Target, the bacterial flagellar protein FlgN: MKDAIIELYEKGLCEKILLYDDLLNCFKKEKEALINMDLDNLWNISKEKDELCLKIDSIRQKIFAAAHFEPGQRHLAPVLIMERLPVNARSKFYELYHTLNKLKNEIDAIRKLNVRTVDHSLKFLDEIISIISGQARQDVIYNDRRRLNQSRSNMILSREV

Starting design, a 77-residue minibinder: SYKKKFEKIRENAEKYSRADDILAEDESEEERKKRKKKRKKKIKKAEKLFERAEKFEDEEIKERIAEMLGMPGLVLQ

Predicted starting complex, target first:
């Protein structure tokens, strides 16, 4: 493997580590913004996350192109990269890859927490909308008490189920 | 105004969906389909809540619900 390609791999992994660290901080800020219902900050954080993810993807594409992997491959297996490195470079690349995976796992954990917070917010909104709709239904029922009393004799039709 | 808020939710869901694909690079095709299906389900739930809230008479309550439904976390995973 050429020294230029080895340098590209090392530089790419180092850049990814920095970007993933910035992304982890974005997810932490997102958690706080969700708790505070800070909608403007949530939109700014979403823009920042997208920009970071585009940079991460650009690095991945450069590595794929330099490695000449098959077009249908969506990711690189660590074994495939390590096999192409000289033995004296493998220890450093192993450490970089493990650092990157630790960051990916931390990001995945807080991302899942934020998804649950959003799911709870949707459930809360569903409950609020149901209460307000129930108040409108209560108003109809209150106004319909006189009508329901007039049609009580017809409610016999529903007792079979 | 209400339709405008809903269009913003859908537009942002499409705009920022790339992060999920980039973060889940090790994902199988089956896992990817499942994740995208979950996202569509959340968007549809927000649409139904928005349609139900649209029928309310109180404009202040409708606006507040629309702001909360516009939360970007609804569409980003």

The site is largely helical. It includes the target's nonpolar L39, L42, W43, V118, L122, L125 and I129, along with charged residues such as K104, R111, D119 and D126. All structures and outcomes here come from computational prediction, and none is measured. Each design makes several swaps in the binder and is compared with the incumbent, the best design so far.

Design 1 makes E25S, L49F, R52L and F56Y. E25 forms a salt bridge with target K104, and the other three pack on target I129. L49 also touches target D126, R52 bonds to D126 and S130, and F56 reaches I132. Would you expect the target to gain a stronger partner?

Prediction: No, a far weaker one. No reliable pose emerges. Removing two salt bridges may be responsible, but the swaps cannot be separated.

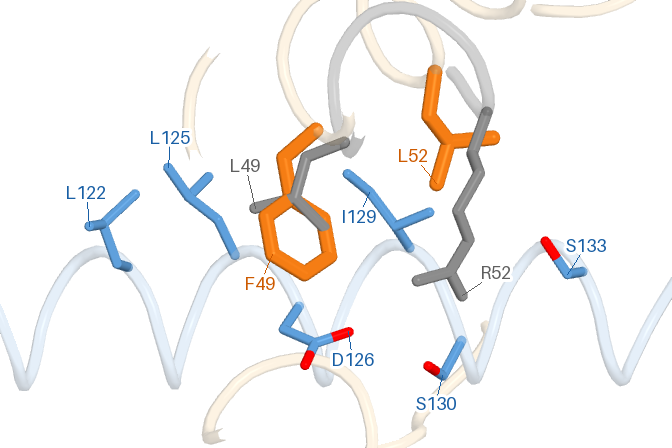
R52L and L49F laid onto the earlier pose near target D126, I129 and S130, with old side chains gray, new ones orange and target residues blue. These views use one predicted model apiece and draw its polar contacts as dashes; the description keeps to bonds found in a majority of the models.

Design 2 makes L49F, I65V, E67P and L76F. L49 lies on target D126 and I129, I65 on I129 and E67 on L39, while L76 has no steady contact. What consequence do you predict for engagement?

Prediction: Probably much weaker engagement. F49 keeps the same partners, V65 moves to target L125, and P67 and F76 only graze the target. Proline may disturb the binder's third helix, and L49F now features in two large losses.

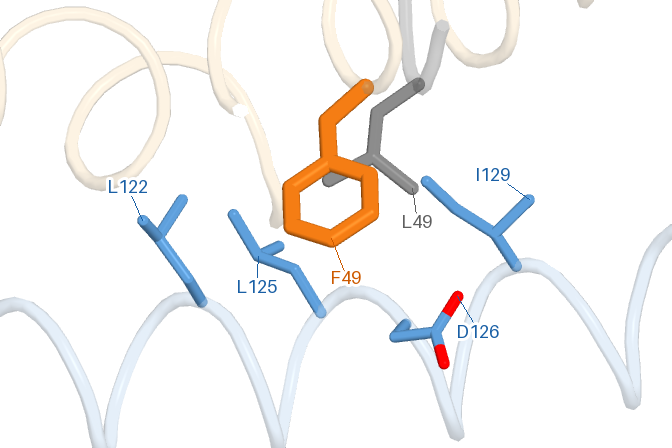
L49F beside target L122, L125, D126 and I129.

Design 3 makes E25W, L49K and P72V. E25 pairs with target K104, L49 rests on D126 and I129, and P72 on L42 and W43. Would these swaps be expected to raise or lower binding?

Prediction: Neither; binding likely stays about level. W25 hydrogen-bonds to target Y20 and packs among Y97, L100 and K104, while V72 meets V118 and L122. K49 forms a salt bridge with target D126 as binder R52 loses its own, so gains and losses may cancel. The starting design remains the incumbent.

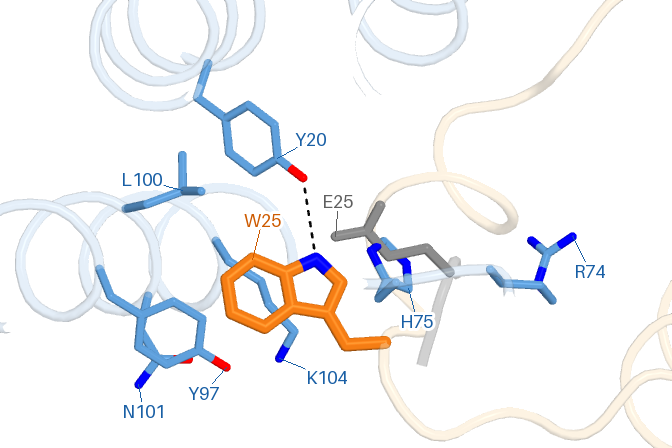
E25W among target Y20, H75, Y97, L100 and K104.

Design 4 makes D21E, I22V and K42L. D21 has no steady contact, I22 packs on target C53, I56 and D57, and K42 pairs with D119. Are these swaps predicted to disrupt association?

Prediction: No, association is promoted. E21 reaches target R74 for a salt bridge, plausibly thanks to its extra carbon. V22 packs on target Y20, C53 and I56, with a backbone hydrogen bond to Y20, and the new leucine rests against D119. No single swap can claim the gain, and all three enter the new incumbent.

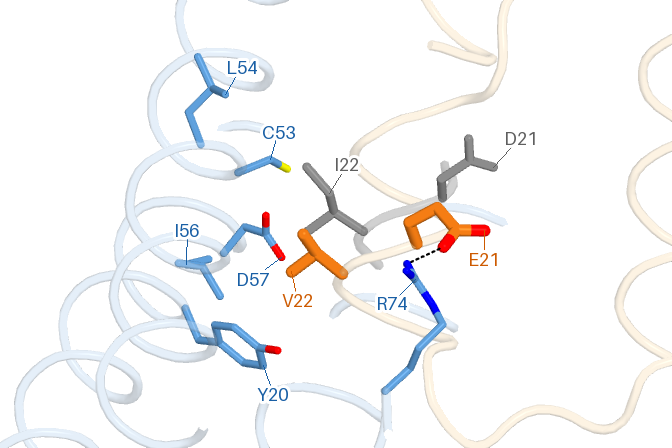
I22V and D21E near target Y20, C53, I56 and R74.

Design 5 makes A53S, R64K, E67S and L69Q. L69 packs on target L125, while A53 brushes I129, R64 brushes M37 and L39, and E67 brushes L39. In which direction is affinity predicted to shift?

Prediction: Sharply downward. The pose shifts, with S53 on target I129, K64 on I128, I131 and I132, and neither S67 nor Q69 in steady contact. Polar glutamine may be a poor replacement for leucine against a hydrophobic surface.

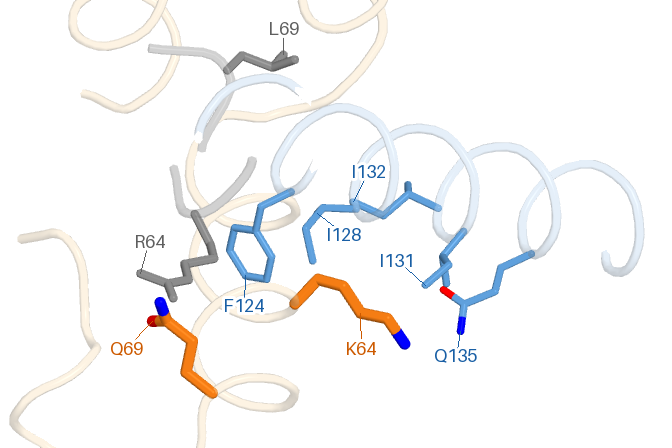
R64K and L69Q near target I128, I131 and I132, with the earlier binder laid onto the variant's pose.

Design 6 makes E25S, R52H and Q77E. E25 now pairs with target R60 and K104 and touches H75. R52 holds target D126, I129 and S130, and Q77 hydrogen-bonds to S46. Should we expect improved recognition?

Prediction: No, recognition worsens greatly, and the binder cannot be placed with confidence. As in design 1, positions 25 and 52 both give up long, charged side chains, which suggests that at least one of them matters.

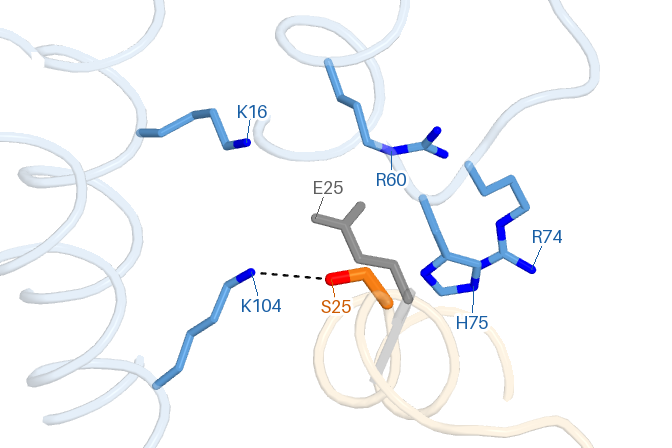
E25S near target R60, H75 and K104.

Design 7 makes I9D, V22I and D26E. I9 packs on target W43, V22 sits against Y20, C53 and I56, and D26 grazes H75. Is this likely to be a stronger partner than the incumbent?

Prediction: No, a much weaker one, with no dependable pose. I9D is a reasonable suspect, since it puts a charge where a hydrocarbon side chain lay against tryptophan.

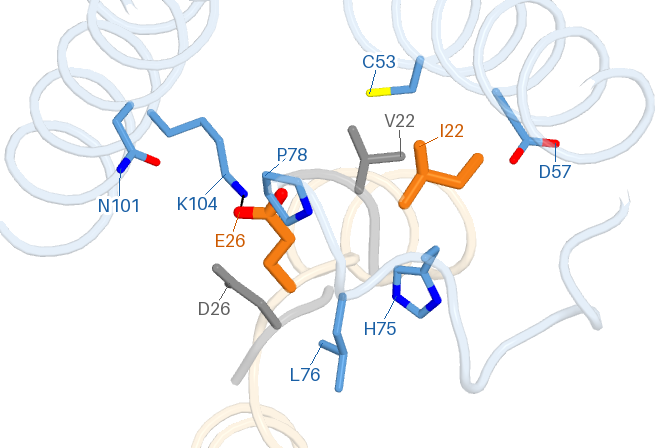
V22I and D26E near target C53, D57, H75 and K104.

Design 8 makes V22I, A46V, G70I and P72L. V22 contacts target Y20, C53 and I56, A46 touches L122, P72 now lies on V118 and L122, and G70 has no steady contact. What is the expected effect on engagement?

Prediction: Probably stronger engagement. I22 packs on the same residues, V46 stays on target L122, I70 gains L39, and L72 covers V118, S121 and L122. Binder L76 also settles on target V118. More nonpolar packing, and a third helix rid of glycine and proline, may both help. All four swaps pass into the new incumbent, and V22I alone seems unlikely to explain design 7.

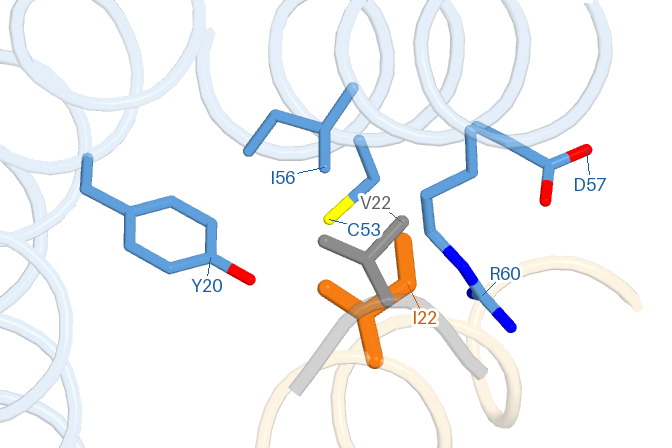
V22I beside target Y20, C53 and I56.

Design 9 makes F6M, K38A, E47Q and L49I. F6 and E47 lack steady contacts, K38 skims target D119, and L49 packs on D126 and I129. Would binding be expected to rise or fall?

Prediction: Neither, most likely. I49 keeps those partners and adds target L122 and L125, though binder L42 loses its contact with L122. The other new residues make no steady contact. Isoleucine appears to be an adequate substitute at 49, but the incumbent stays.

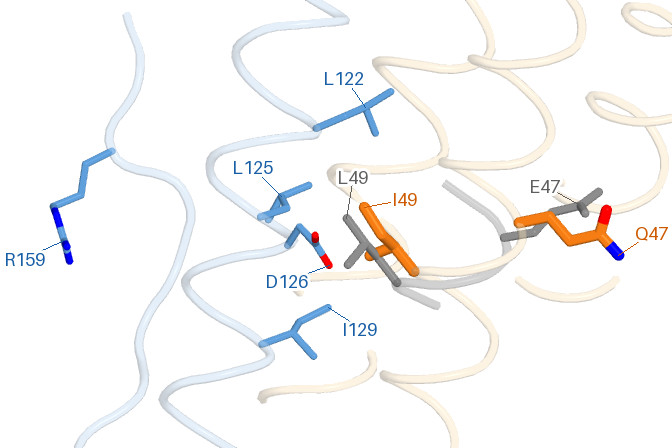
L49I and E47Q with target L122, L125, D126 and I129.

Design 10 makes E7M, K8R, E11D and E25D. Only E25 has a steady contact, against target R60. Do you predict that association is disrupted?

Prediction: Yes, association is disrupted. The binder takes a different pose, with M7 on target L122 and D25 paired with K16. Keeping the negative charge at 25 does not preserve the arrangement, although the contacts cannot show which swap moves it.

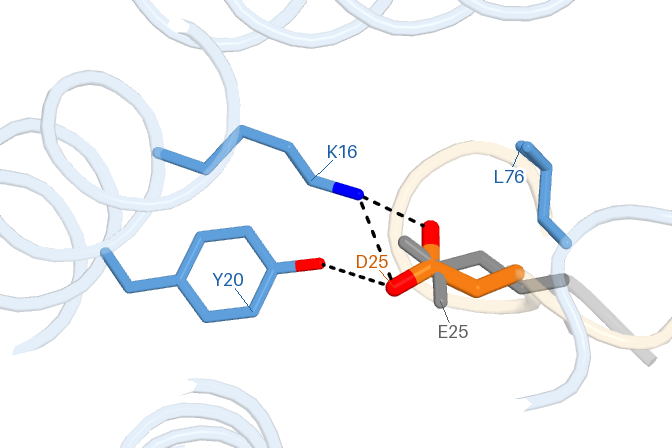
E25D near target K16, Y20 and L76, with the earlier binder laid onto the variant's pose.

Design 11 makes R18K, K55V and L74Y. R18 grazes target L54, K55 has no steady partner, and L74 packs on target L42 and W43. Which way is affinity expected to move?

Prediction: Neither direction; affinity is likely about unchanged. K18 pairs with target D57, and Y74 adds L39 to its partners, while binder K5 loses target W43. There seems to be room for a ring at 74, with no net benefit in this combination.

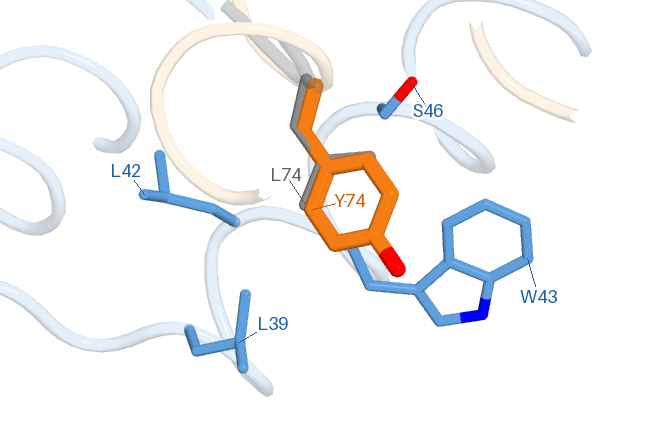
L74Y against target L39, L42, W43 and S46.

Design 12 makes R10S, E57Y and L69I. R10 and E57 have no steady contacts, and L69 packs on target L125. Is recognition predicted to improve?

Prediction: No, recognition worsens. S10 and Y57 find no partners, and I69 only brushes target L125. Together with design 5, this suggests that leucine's shape suits position 69, as even its isomer makes poorer contact.

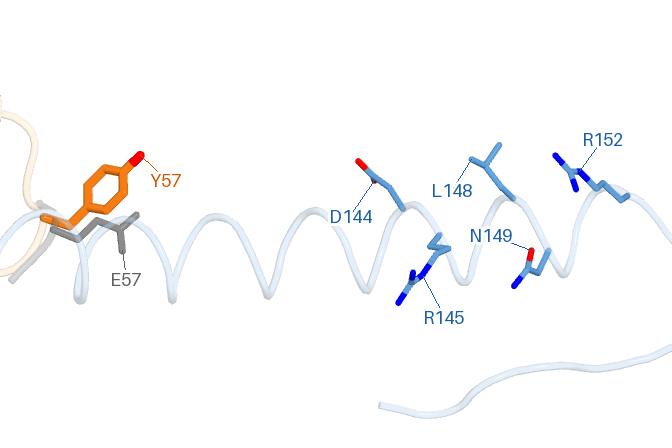
E57Y near target D144, R145, L148 and R152.

Design 13 makes V46A, E47D, R52Q and M68H. V46 packs on target L122, R52 holds D126, I129 and S130, M68 lies on M37 and L125, and E47 has no steady contact. Would you expect a stronger partner for the target?

Prediction: No, a far weaker one. A46 loses target L122, and Q52 barely reaches D126 and I129. H68 keeps its neighbours but is more polar. A lost salt bridge and poorer hydrophobic packing could both contribute.

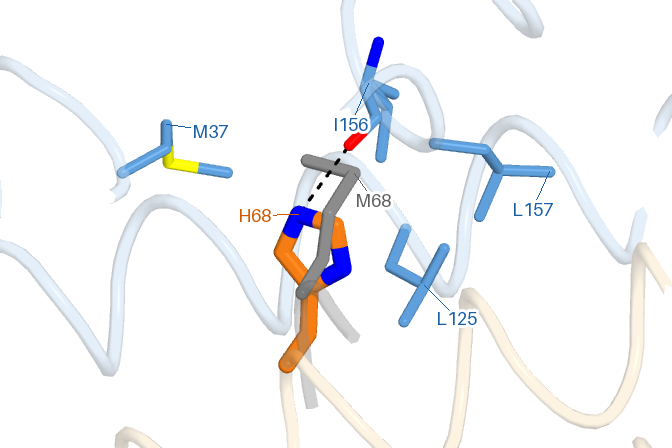
M68H beside target M37 and L125.

Design 14 makes E7T, E54V and Q77H. Only Q77 has a steady contact, a hydrogen bond to target S46. What do you predict for engagement?

Prediction: Probably weaker engagement. H77 just grazes target S46 and K49, and binder L42 loses target L122. The missing hydrogen bond may matter, though T7 and V54, which touch nothing steadily, could act through the binder's fold.

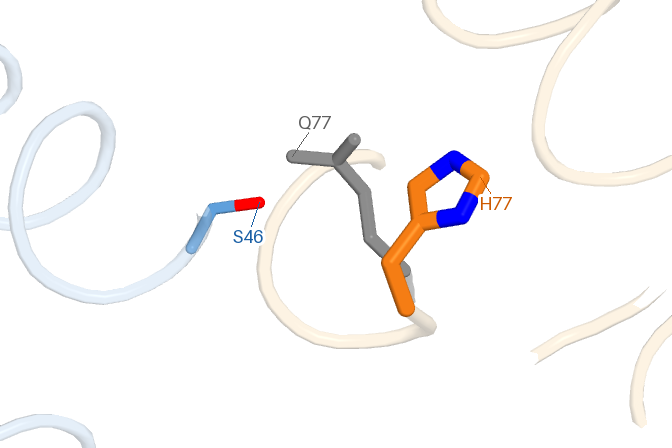
Q77H next to target S46.

Design 15 makes K5M, R52K, K55F and E57Y. K5 packs on target W43, and R52 holds D126, I129 and S130. K55 and E57 have no steady partners. Are these swaps expected to raise or lower binding?

Prediction: Neither; binding likely changes little. M5 stays on target W43. K52 keeps the D126 salt bridge and the packing on I129 without the bond to S130, so a long, positive side chain seems sufficient.

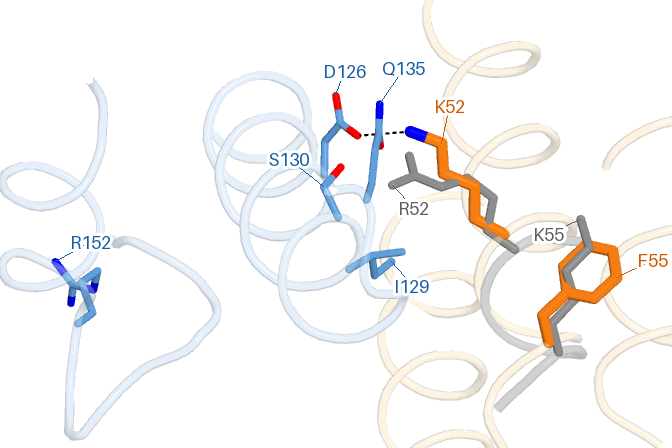
R52K and K55F with target D126, I129 and S130.

Design 16 makes E7P, Y16R and E57K. Y16 skims target D50, and the other two lack steady contacts. Is association likely to be disrupted?

Prediction: No, association is essentially unaffected. None of the new residues contacts the target steadily, which may explain why even a proline and a charge reversal are tolerated.

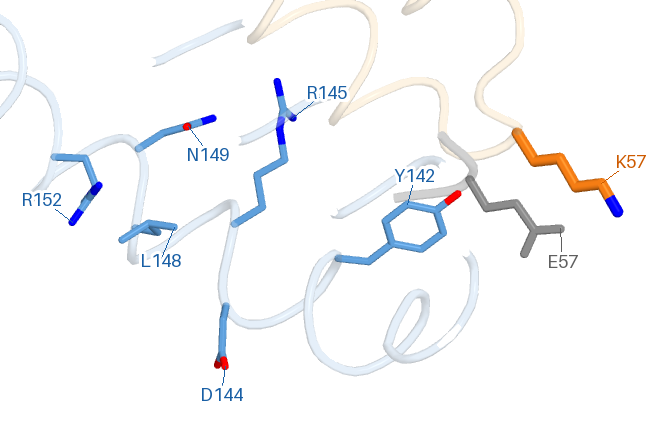
E57K near target Y142, D144, R145 and L148.

Design 17 makes E54L, M71L and V75W. M71 packs on target M37, L39 and L42, and V75 on E30, L34, N114 and V118. E54 has no steady partner. Which way does predicted affinity shift?

Prediction: Steeply downward. Yet L71 adds target L34, and W75 adds T117 and a hydrogen bond to N114. Elsewhere, binder I22 loses target Y20 and binder M68 loses target M37. The contacts do not clearly explain the drop, but tryptophan may be too bulky for an already enclosed position.

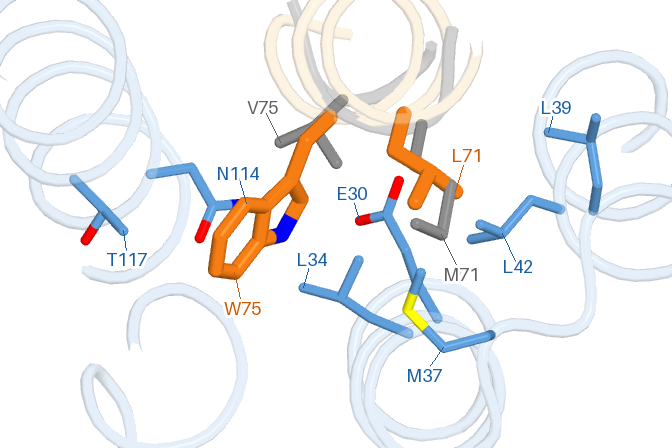
V75W and M71L among target E30, L34, M37, L39 and N114.

Design 18 makes V46I, E54M and Q77E. V46 packs on target L122, Q77 hydrogen-bonds to S46, and E54 has no steady contact. Would you predict better recognition?

Prediction: No; recognition is about the same. I46 stays on target L122 and E77 keeps the bond to S46, so both seem to do their predecessors' jobs. That makes Q77E an unlikely cause of the loss in design 6.

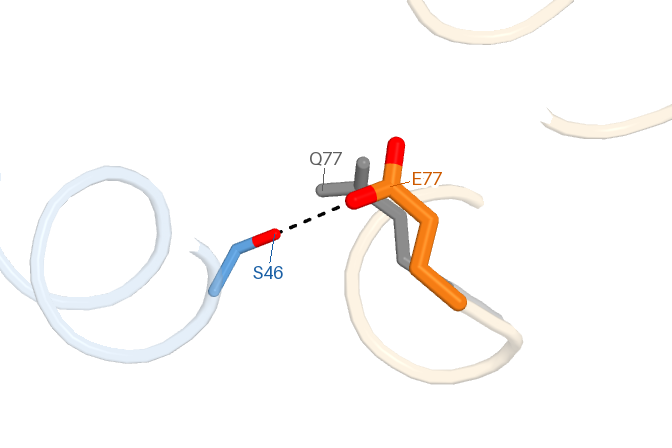
Q77E next to target S46.

Design 19 makes K3W, K55Q and E57Y, at positions with no steady target contact. Is the result expected to be a stronger partner?

Prediction: No, an equivalent one. The new residues also make no steady contact. E57Y has now appeared in two neutral designs, which points to L69I or R10S as the cause of the loss in design 12.

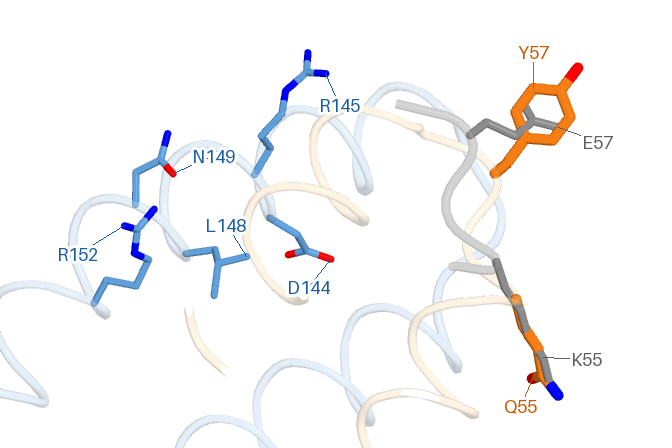
E57Y and K55Q near target D144, R145, L148 and R152.

The best design overall is design 8, with a confidently modelled interface and predicted binding far better than the start's. It carries D21E, K42L, A46V, G70I and P72L, with position 22 back at isoleucine.

Final sequence: SYKKKFEKIRENAEKYSRADEILAEDESEEERKKRKKKRKKLIKKVEKLFERAEKFEDEEIKERIAEMLIMLGLVLQ

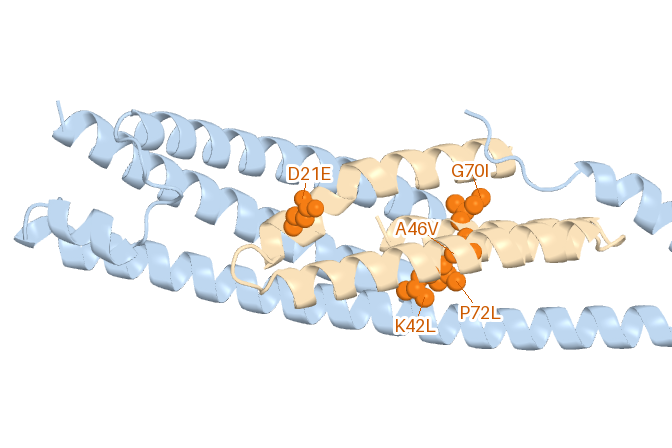
The whole final complex, with the target pale blue, the binder pale orange and side chains that differ from the start as orange spheres.

For this target, the predictions favor broad hydrophobic coverage from the binder's third helix. Binder M68 and L69 cover target L125, I70, M71 and L74 cover the patch around L39, L42 and W43, and L72, V75 and L76 surround V118. On the second helix, they favor valine or isoleucine at 46 against target L122, and leucine or isoleucine at 49 against I129. On the first, either isoleucine or valine at 22 fits against target Y20, C53 and I56.

Polar contacts border this packing. The predictions favor arginine or lysine at binder position 52 for target D126, and glutamine or glutamate at 77 for S46. The final model also pairs binder D20, D26, R35 and K45 with target R111, K104, D108 and D119, respectively, though these are untested individually.

Because swaps come in groups, the cautions are inferences. The predictions argue against short side chains at binder position 25, an uncharged residue at 52, replacing L69, aspartate at 9, phenylalanine at 49, proline at 67, histidine at 68 or 77, and tryptophan at 75. Positions 3, 55 and 57 tolerate change with no predicted gain, and extra contacts alone do not ensure stronger predicted binding.